# What does this acylphosphatase site want from a minibinder?

The target is an acylphosphatase from Spirochaetota, and the chain shown may be one domain of a longer protein. Acylphosphatases are small enzymes that hydrolyse acyl phosphates. The binder is a 94-residue minibinder.

Target sequence: MKTFHIIAEGRVQRVGFRYFVHNAAKSLQIRGWIRNRLDGAIEIMAQGNDENVEKLIYQIKKGPSLAKVIAVTVNIIDYIEFKDFKIKETE

Starting binder sequence: MTNAELLDRYGEQNRDAFTRLFREEIGVDVTLEFEDGNMRVRFLDSGDPDDAITFPLSDFAANDRATAAEIDAQDPREVVAAMEGFVRAYLAAR

Predicted structure:
Amino acid sequence: MKTFHIIAEGRVQRVGFRYFVHNAAKSLQIRGWIRNRLDGAIEIMAQGNDENVEKLIYQIKKGPSLAKVIAVTVNIIDYIEFKDFKIKETE
Amino acid sequence: MTNAELLDRYGEQNRDAFTRLFREEIGVDVTLEFEDGNMRVRFLDSGDPDDAITFPLSDFAANDRATAAEIDAQDPREVVAAMEGFVRAYLAAR
Repeated sequence: MKTFHIIAEGRVQRVGFRYFVHNAAKSLQIRGWIRNRLDGAIEIMAQGNDENVEKLIYQIKKGPSLAKVIAVTVNIIDYIEFKDFKIKETE
Repeated sequence: MTNAELLDRYGEQNRDAFTRLFREEIGVDVTLEFEDGNMRVRFLDSGDPDDAITFPLSDFAANDRATAAEIDAQDPREVVAAMEGFVRAYLAAR
């Protein structure tokens, strides 16, 4: 099992992006977390069924209606077990 | 004051503007509650008190690192615009 580290860049803060991803992750049974970064990006850790994580990444690339997603960077990292999907403090 | 308390104050200070914007921009009559940094939107045409949406203002107005001045400067029109799609999807699904 693997964990995905995802960075979304663009007009992605204060447009409901974390709310959007949190709802999608819950419906897709994805664990991990999401947070705003101080540099203006959104950072996501996601683990779950590979097909469902691909669906989440697709939704991240779209974003909610007012978002303008310019770039999405996806990396696979060593497995870290998560119990739920949390919204974390901005860092 | 905490970020949540500042967001609640911002919500209360702009309550009338938010209520007007929900009606004018989305076509819904609502009551609003502000608590713990959240805006709870209840729909007046519903008899079900659980027929509501709760929006964390930190994701729509200002993040959890914003200063009081930054929070107070947020335009309620922009905040409602960011919520509009979520409200319309909720109404379509209920």

The site on the target is built around the loop residues R14, V15 and G16, which lead into a helix carrying F17, R18, Y19 and F20. Around them sit N36 on a strand and the loop residues L38, P64, S65, L66, E89 and T90. So the surface mixes aromatic and greasy patches with positive charge at R14 and R18 and negative charge at E89.

The starting binder met this surface with the end of its third strand (F55, P56), the loop after it (S58 to R65), Q74 in another loop, and its third helix (A82, F86). D59 had the densest contacts, including a salt bridge with the target's R18.

Everything below, structures and outcomes alike, is a structure prediction model's opinion of the interface; nothing was measured in a lab. Each round applied its edits to the reference, meaning the best design so far, and a variant became the new reference only if it was predicted to do better.

## Round 1: A81V

A81 sits on the binder's helix 3, where it made only marginal contact with the target's L66. The edit swapped in a somewhat larger nonpolar side chain.

If we introduce A81V, what we should expect to see is steady binding, so the reference stayed as it was. V81 did rest properly against L66, but its neighbor A82 lost its contact with the target's V15. The gain and the loss may simply have offset each other.

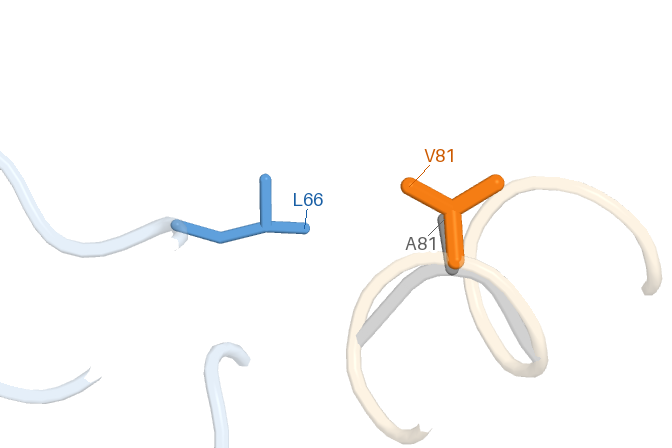
Close-up of A81V with the target's L66; the old side chain is gray, the new one orange and the target blue. Throughout, dashed lines are the polar contacts of just the one model drawn; the text follows the consensus of the predictions, so the two can differ.

## Round 2: A82Q

One position along helix 3, A82 lay against the target's V15. This edit replaced the small nonpolar alanine with a longer, polar glutamine.

For the A82Q variant, we'd expect binding to be much weaker than the reference's, and the edit was dropped. The model could not settle on a trustworthy placement for the complex, so there are no new contacts to read. A likely reason is that a bigger, polar side chain suits the spot beside V15 poorly.

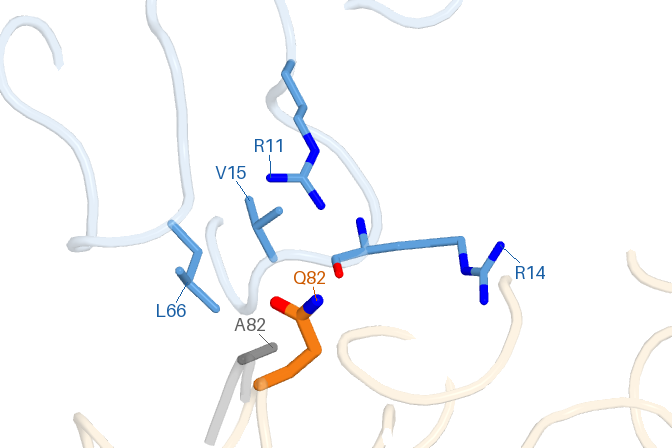
Close-up of A82Q with the target's R11, R14, V15 and L66.

## Round 3: S58D + A62P + R65K

All three edits fell in the binder's contact loop. S58 made a hydrogen bond to the target's R18 through its own backbone, A62 came only marginally near R14, and R65 lay against T90.

It is S58D + A62P + R65K whose consequences for binding are reported here: predicted binding improves, and the triple variant became the new reference. D58 kept the backbone hydrogen bond and added a salt bridge with the target's R18. P62 now rested against R14, and K65 kept T90 while forming a salt bridge with E89. The binder's N63 also gained contact with T90. The new charge pairs probably helped, though the three edits arrived together and can't be ranked.

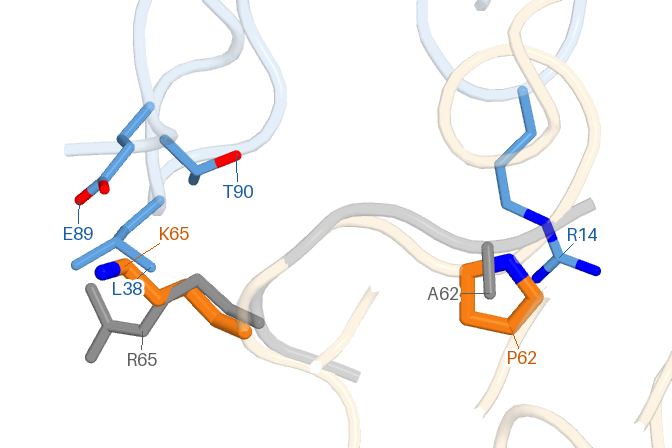
Close-up of R65K and A62P with the target's R14, L38, E89 and T90.

## Round 4: D16A + K65R + A66G

D16, on the binder's helix 1, had no steady contact with the target, and neither did A66 in the loop. K65 held its salt bridge with the target's E89 and its contact with T90.

If we introduce D16A + K65R + A66G, what we should expect to see is much looser binding, so the reference was kept. R65 lost both of K65's contacts, and A16 and G66 made none. Elsewhere, D59 lost a backbone-to-backbone hydrogen bond with the target's V15, F60 came off V15, and N63 came off T90. The contact loop seems to have loosened its hold, but this round can't say which edit was responsible.

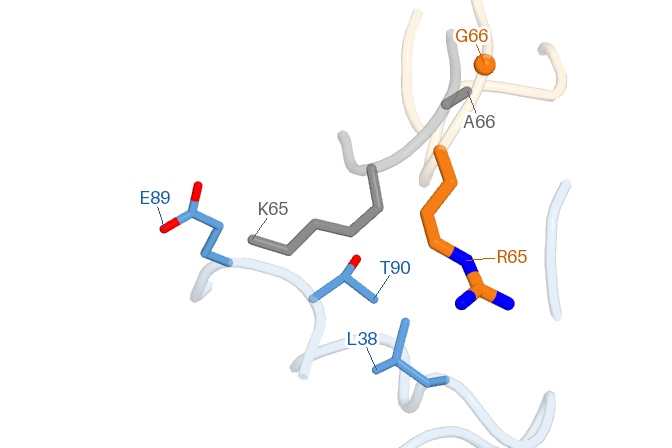
Close-up of K65R and A66G with the target's L38, E89 and T90.

## Round 5: D16A

Here the helix 1 edit was tried alone. D16 still had no steady contact with the target in the reference.

For the D16A variant, we'd expect binding to be much weaker than the reference's, and D16 stayed. No reliable pose came out. The interface contacts don't explain this; D16 may matter to the binder's own fold, but that is only a guess. It does show that this edit alone was enough for a large predicted loss.

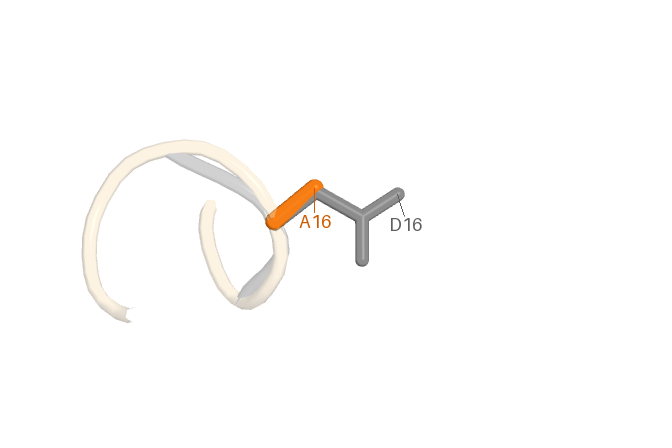
Close-up of D16A, with the variant laid onto the earlier design's pose and no target residue close enough to be drawn.

## Round 6: D64F

D64, in the binder's loop, sat near the target's E89, a like charge. Yet it also lay against T90 and hydrogen-bonded to both that residue's side chain and its backbone. The edit put a large aromatic ring there.

It is D64F whose consequences for binding are reported here: predicted binding worsens by a wide margin, and the reference did not change. The model had no confidence in any placement. Phenylalanine's side chain can't form the hydrogen bonds that D64 made with T90, which probably outweighed any relief from the like charge at E89.

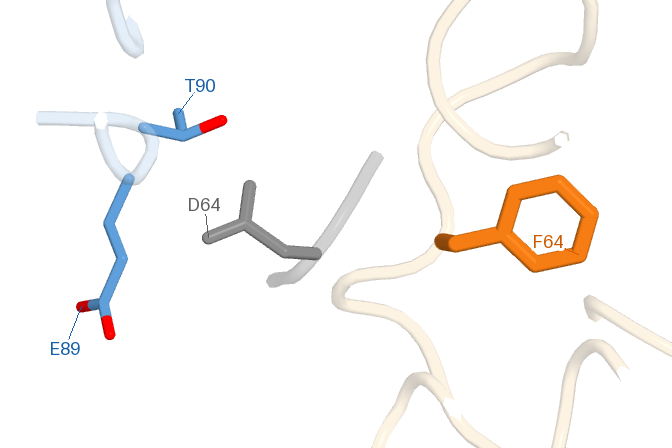
Close-up of D64F, with the variant laid onto the earlier design's pose and the target's E89 and T90 shown.

## Round 7: F86R

F86, on the binder's helix 3, rested against the target's G16, Y19, F20 and P64. The edit traded its ring for a long, positively charged side chain.

If we introduce F86R, what we should expect to see is far looser binding, so F86 was retained. The predicted complex lost any dependable pose. The likely reason is that a charged side chain is a poor match for a mostly nonpolar, aromatic patch.

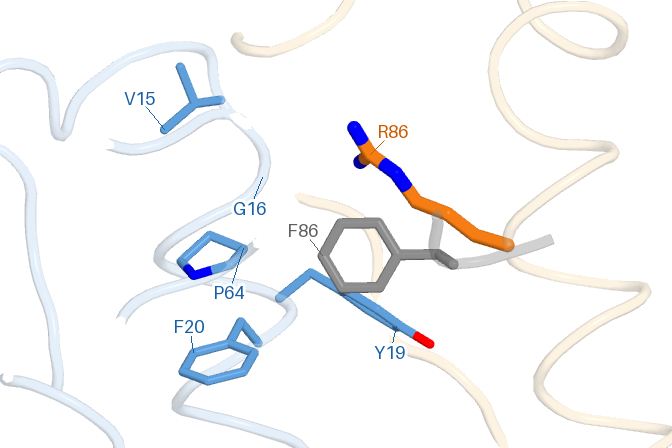
Close-up of F86R with the target's V15, G16, Y19, F20 and P64.

## Round 8: F60M + N63K + F86Q

Three contact positions changed at once. F60 lay against the target's V15 and G16, N63 against T90, and F86 against G16, Y19, F20 and P64.

For the F60M + N63K + F86Q variant, we'd expect binding to be far weaker than the reference's, and none of the edits was kept. The binder shifted on the target. M60 held nothing steadily, K63 came only marginally near R14, and Q86 kept Y19 alone. The binder's P56 lost Y19, while D58 and D59 lost backbone hydrogen bonds to R18 and V15. New contacts from A4 to E89 and from N38 to I87 did not make up for that. Losing two aromatic side chains may have contributed, but the edits can't be separated.

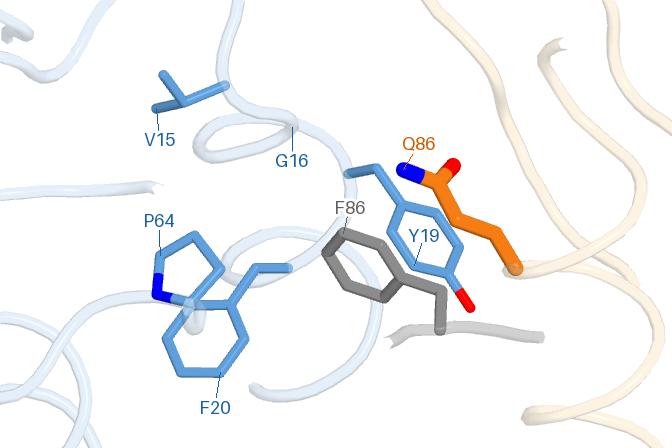
Close-up of F86Q with the target's V15, G16, Y19, F20 and P64.

## Round 9: K65I

K65 was the loop lysine that had a salt bridge with the target's E89 and contact with T90. Isoleucine is nonpolar and uncharged.

It is K65I whose consequences for binding are reported here: predicted binding holds, roughly level with the reference, which kept its lysine. I65 stayed against T90 but lost the salt bridge, and the binder's N63 lost its own contact with T90. The charge pair with E89 is probably not essential.

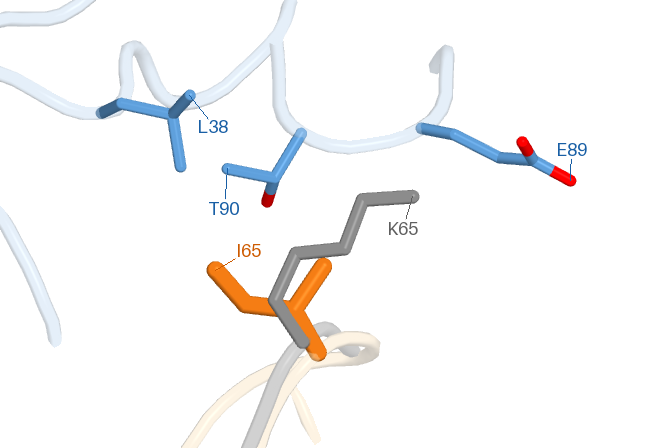
Close-up of K65I with the target's L38, E89 and T90.

## Round 10: A82N

Back on helix 3, A82 still rested against the target's V15. Asparagine is shorter than the glutamine of round 2, but still polar and larger than alanine.

If we introduce A82N, what we should expect to see is much looser binding, so alanine remained in the reference. Once more, no pose could be trusted. The shorter polar side chain fared no better than the longer one, which suggests that polarity, added size or both are unwelcome beside V15.

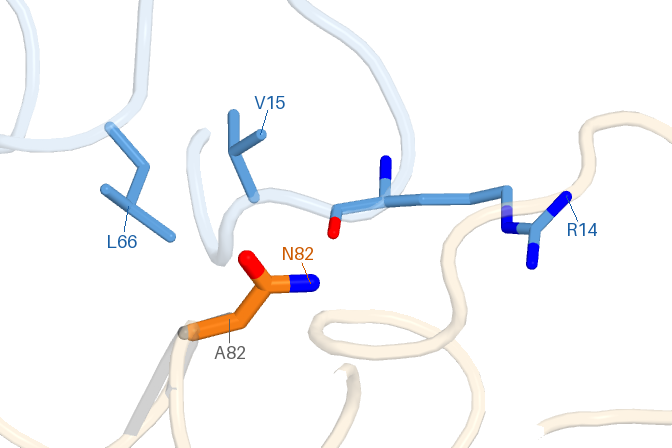
Close-up of A82N, with the variant laid onto the earlier design's pose and the target's R14, V15 and L66 shown.

## Round 11: D59E + Q74D + F86L

D59 had a salt bridge with the target's R18, side-chain hydrogen bonds to the backbone of F17, R18 and Y19, and backbone pairing with V15 and G16. Q74 hydrogen-bonded to R14, and F86 covered G16, Y19, F20 and P64.

For the D59E + Q74D + F86L variant, we'd expect binding to be far weaker than the reference's, and all three edits were set aside. The pose was too uncertain to interpret. E59 keeps the charge but is longer, and L86 stays nonpolar but loses the ring; either could matter, and this round can't tell them apart.

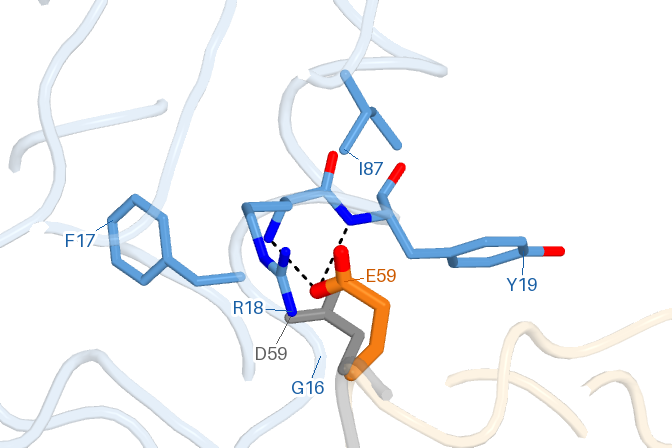
Close-up of D59E with the target's G16, F17, R18, Y19 and I87.

## Round 12: D64R + A81I + A82K

D64 hydrogen-bonded to the target's T90 beside the like-charged E89, A81 was marginal to L66, and A82 lay against V15.

It is D64R + A81I + A82K whose consequences for binding are reported here: predicted binding worsens sharply, and the reference carried on unchanged. No placement was convincing. K82 is another large, polar replacement for A82, in line with the earlier losses there, but the blame can't be assigned among three edits.

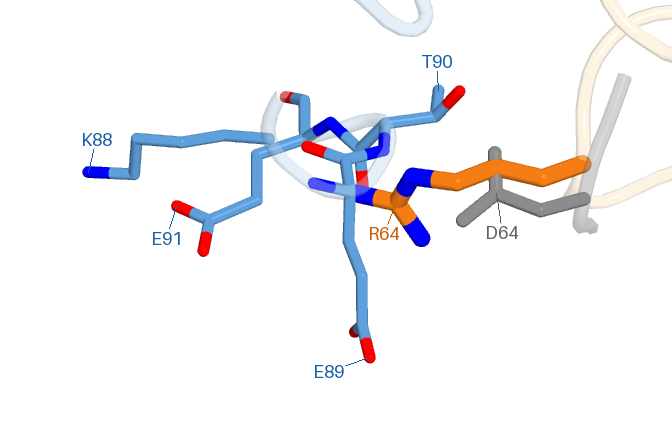
Close-up of D64R, with the variant laid onto the earlier design's pose and the target's K88, E89, T90 and E91 shown.

## Round 13: N63D

N63, in the binder's loop, lay against the target's T90. This edit is nearly the same size but exchanges a neutral amide for a negative charge.

If we introduce N63D, what we should expect to see is tighter binding, and the variant became the new reference. D63 formed hydrogen bonds to both N36 and T90 on the target. Those two polar partners are the likeliest source of the predicted gain.

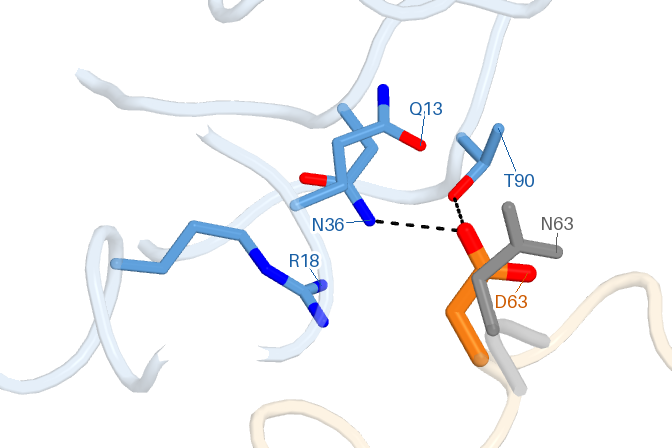
Close-up of N63D with the target's Q13, R18, N36 and T90.

## Round 14: F55H + F60Y + K65F

F55, on the binder's strand 3, lay against the target's Y19. F60 touched V15, G16 and Y19, and K65 rested on T90, its salt bridge with E89 no longer present in this reference.

For the F55H + F60Y + K65F variant, we'd expect binding to be much weaker than the reference's, which therefore stood. The model gave no pose worth reading. Two of the edits add polarity to aromatic contacts, which may have hurt, but nothing here isolates them from K65F.

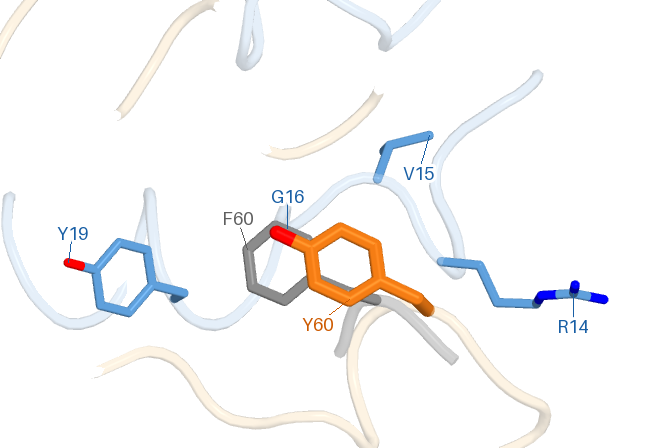
Close-up of F60Y, with the variant laid onto the earlier design's pose and the target's R14, V15, G16 and Y19 shown.

## Round 15: K65D

K65 again lay against the target's T90. This edit reversed its charge.

It is K65D whose consequences for binding are reported here: predicted binding worsens by a large margin, and lysine was kept. D65 made only marginal contact with L38 and T90. The binder's D63 picked up a salt bridge with the target's R18, but that didn't compensate. Since neutral isoleucine held level here earlier, the problem is probably a negative charge placed near E89.

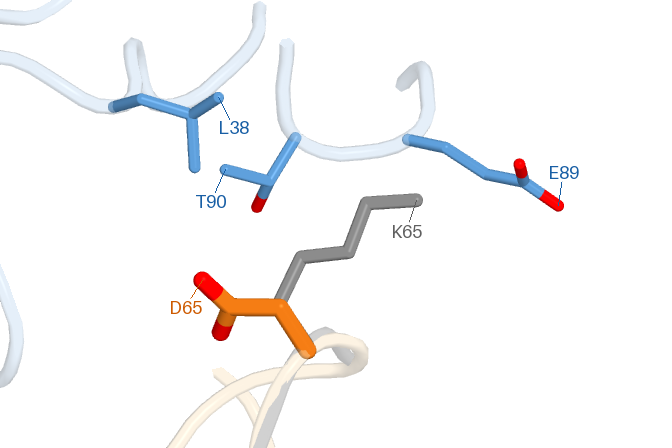
Close-up of K65D with the target's L38, E89 and T90.

## Round 16: T54Y + D58Y + F86L

T54, on strand 3, was marginal to the target's Y19. D58 held its backbone hydrogen bond to R18, and F86 its contacts with G16, Y19, F20 and P64.

If we introduce T54Y + D58Y + F86L, what we should expect to see is much looser binding, so the reference went on without them. There was no dependable pose. Removing the negative charge near R18 and the ring at position 86 could each have cost something, but the combination hides their shares.

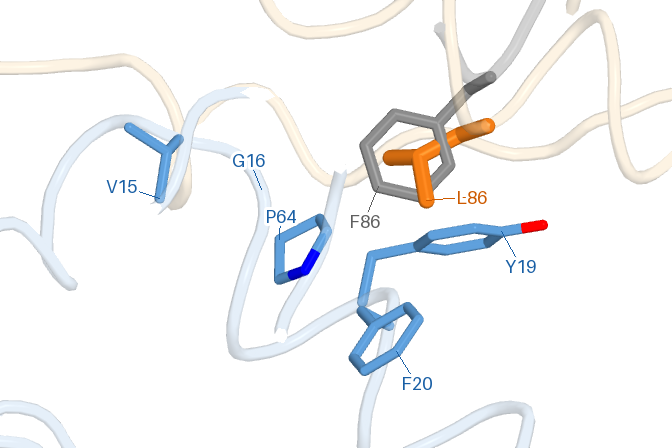
Close-up of F86L with the target's V15, G16, Y19, F20 and P64.

## Round 17: P56L + A61L + D63V

P56 lay against the target's Y19, A61 was marginal to R14, and D63 held its hydrogen bonds to N36 and T90.

For the P56L + A61L + D63V variant, we'd expect binding to be far weaker than the reference's, and the edits were rejected. L56 moved to I87, L61 stayed marginal, and V63 touched nothing steadily. The binder's I53 gained Y19, but D64 lost its hydrogen bond to the backbone of T90 and K65 came off T90. Valine's side chain can't hydrogen-bond, so losing D63 is a plausible part of the cost, though not a proven one.

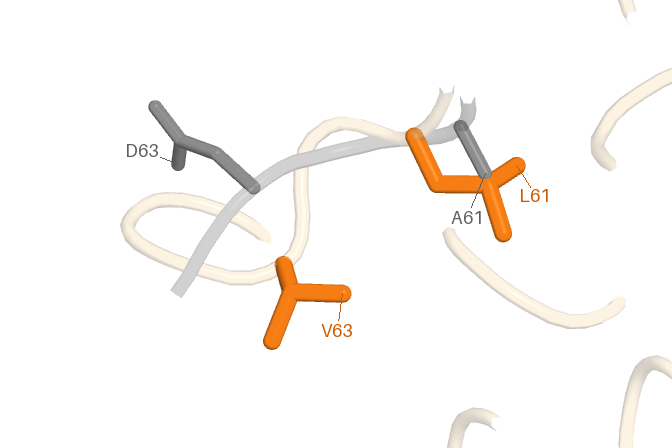
Close-up of D63V and A61L, with the old binder laid onto the new pose and no target residue close enough to be drawn.

## Round 18: A66G

A66 follows K65 in the binder's loop and had no steady contact with the target. The same edit was part of the round 4 combination; here it was made alone.

It is A66G whose consequences for binding are reported here: predicted binding improves, and glycine entered the reference. G66 made no steady contact either, so the contacts don't explain the gain. Glycine's greater flexibility may let the loop settle better.

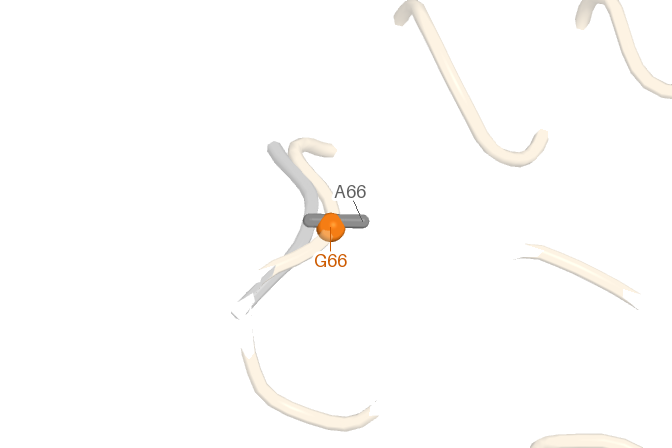
Close-up of A66G, with no target residue close enough to be drawn.

## Round 19: F60Y + A82F + F86Y

F60 lay against the target's V15 and G16, A82 against V15, and F86 against G16, Y19, F20 and P64. All three positions received aromatic side chains.

If we introduce F60Y + A82F + F86Y, what we should expect to see is far looser binding, so the reference was left alone. The binder shifted on the target. Y60 lost its steady contacts, F82 kept V15, and Y86 hydrogen-bonded to the backbone of V15 but gave up F20 and P64. P56 came off Y19, and D58 and D59 lost backbone hydrogen bonds to R18 and V15, while N38 gained I87 and I53 gained Y19. The added bulk at position 82 may have pushed the helix out of place, but the edits came together.

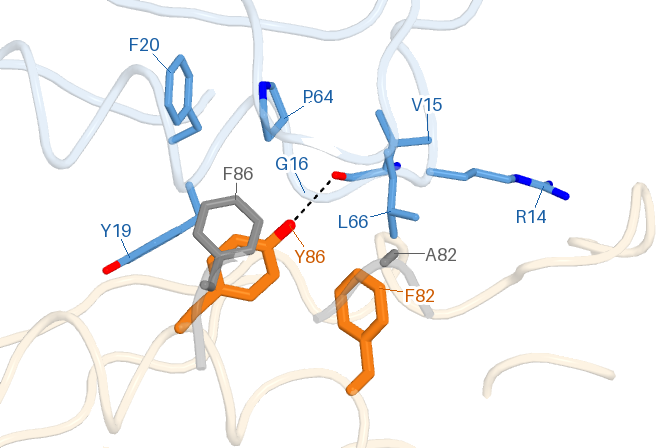
Close-up of F86Y and A82F with the target's R14, V15, G16, Y19, F20, P64 and L66.

## The design left standing

The best design overall is the reference from round 18. It carries S58D, A62P, N63D, R65K and A66G, and its predicted binding is far better than the starting design's.

Final binder sequence: MTNAELLDRYGEQNRDAFTRLFREEIGVDVTLEFEDGNMRVRFLDSGDPDDAITFPLDDFAPDDKGTAAEIDAQDPREVVAAMEGFVRAYLAAR

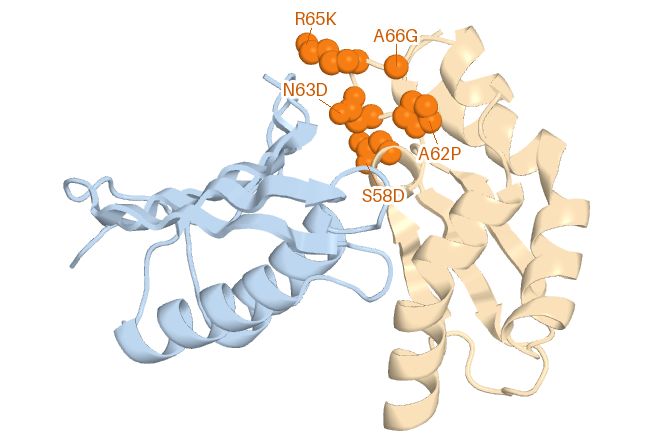
The whole final complex, with the target in pale blue, the binder in pale orange and the side chains that differ from the start as orange spheres.

## What this target wants from a binder

The predictions favor a nonpolar anchor and an acidic loop working together. The anchor is the binder's F86, against the target's G16, Y19, F20 and P64. Arginine alone was predicted to be very costly there, and glutamine, leucine and tyrosine appeared only in losing combinations. Phenylalanine is the safe choice, though the case against those last three is weaker. Next to it, position 82 favors a small nonpolar residue against V15: glutamine and asparagine each failed alone, and lysine and phenylalanine failed in company.

In the loop, the predictions favor acids where they can reach R18, N36 and T90. D63 has the clearest support, since N63D helped by itself. D64 is worth keeping despite its like-charged neighbor E89, because phenylalanine there was predicted to be far worse. D59 has the richest contacts, including the salt bridge with R18, but it was only ever changed alongside other residues. The same doubt covers D58 and P62, which arrived in a winning trio.

Acid isn't welcome everywhere, though. Position 65, close to E89, tolerated lysine or isoleucine but not aspartate. F55, P56 and F60 supply further nonpolar contacts, mostly with Y19, V15 and G16, and every combination that altered them lost; none was tested alone.

Finally, leave room for residues that never touch the target. D16 was predicted to be essential and glycine at 66 helpful, and the contacts explain neither. What the predictions advise against is polar or bulky side chains beside V15, charge in the F86 patch, and extra negative charge next to E89.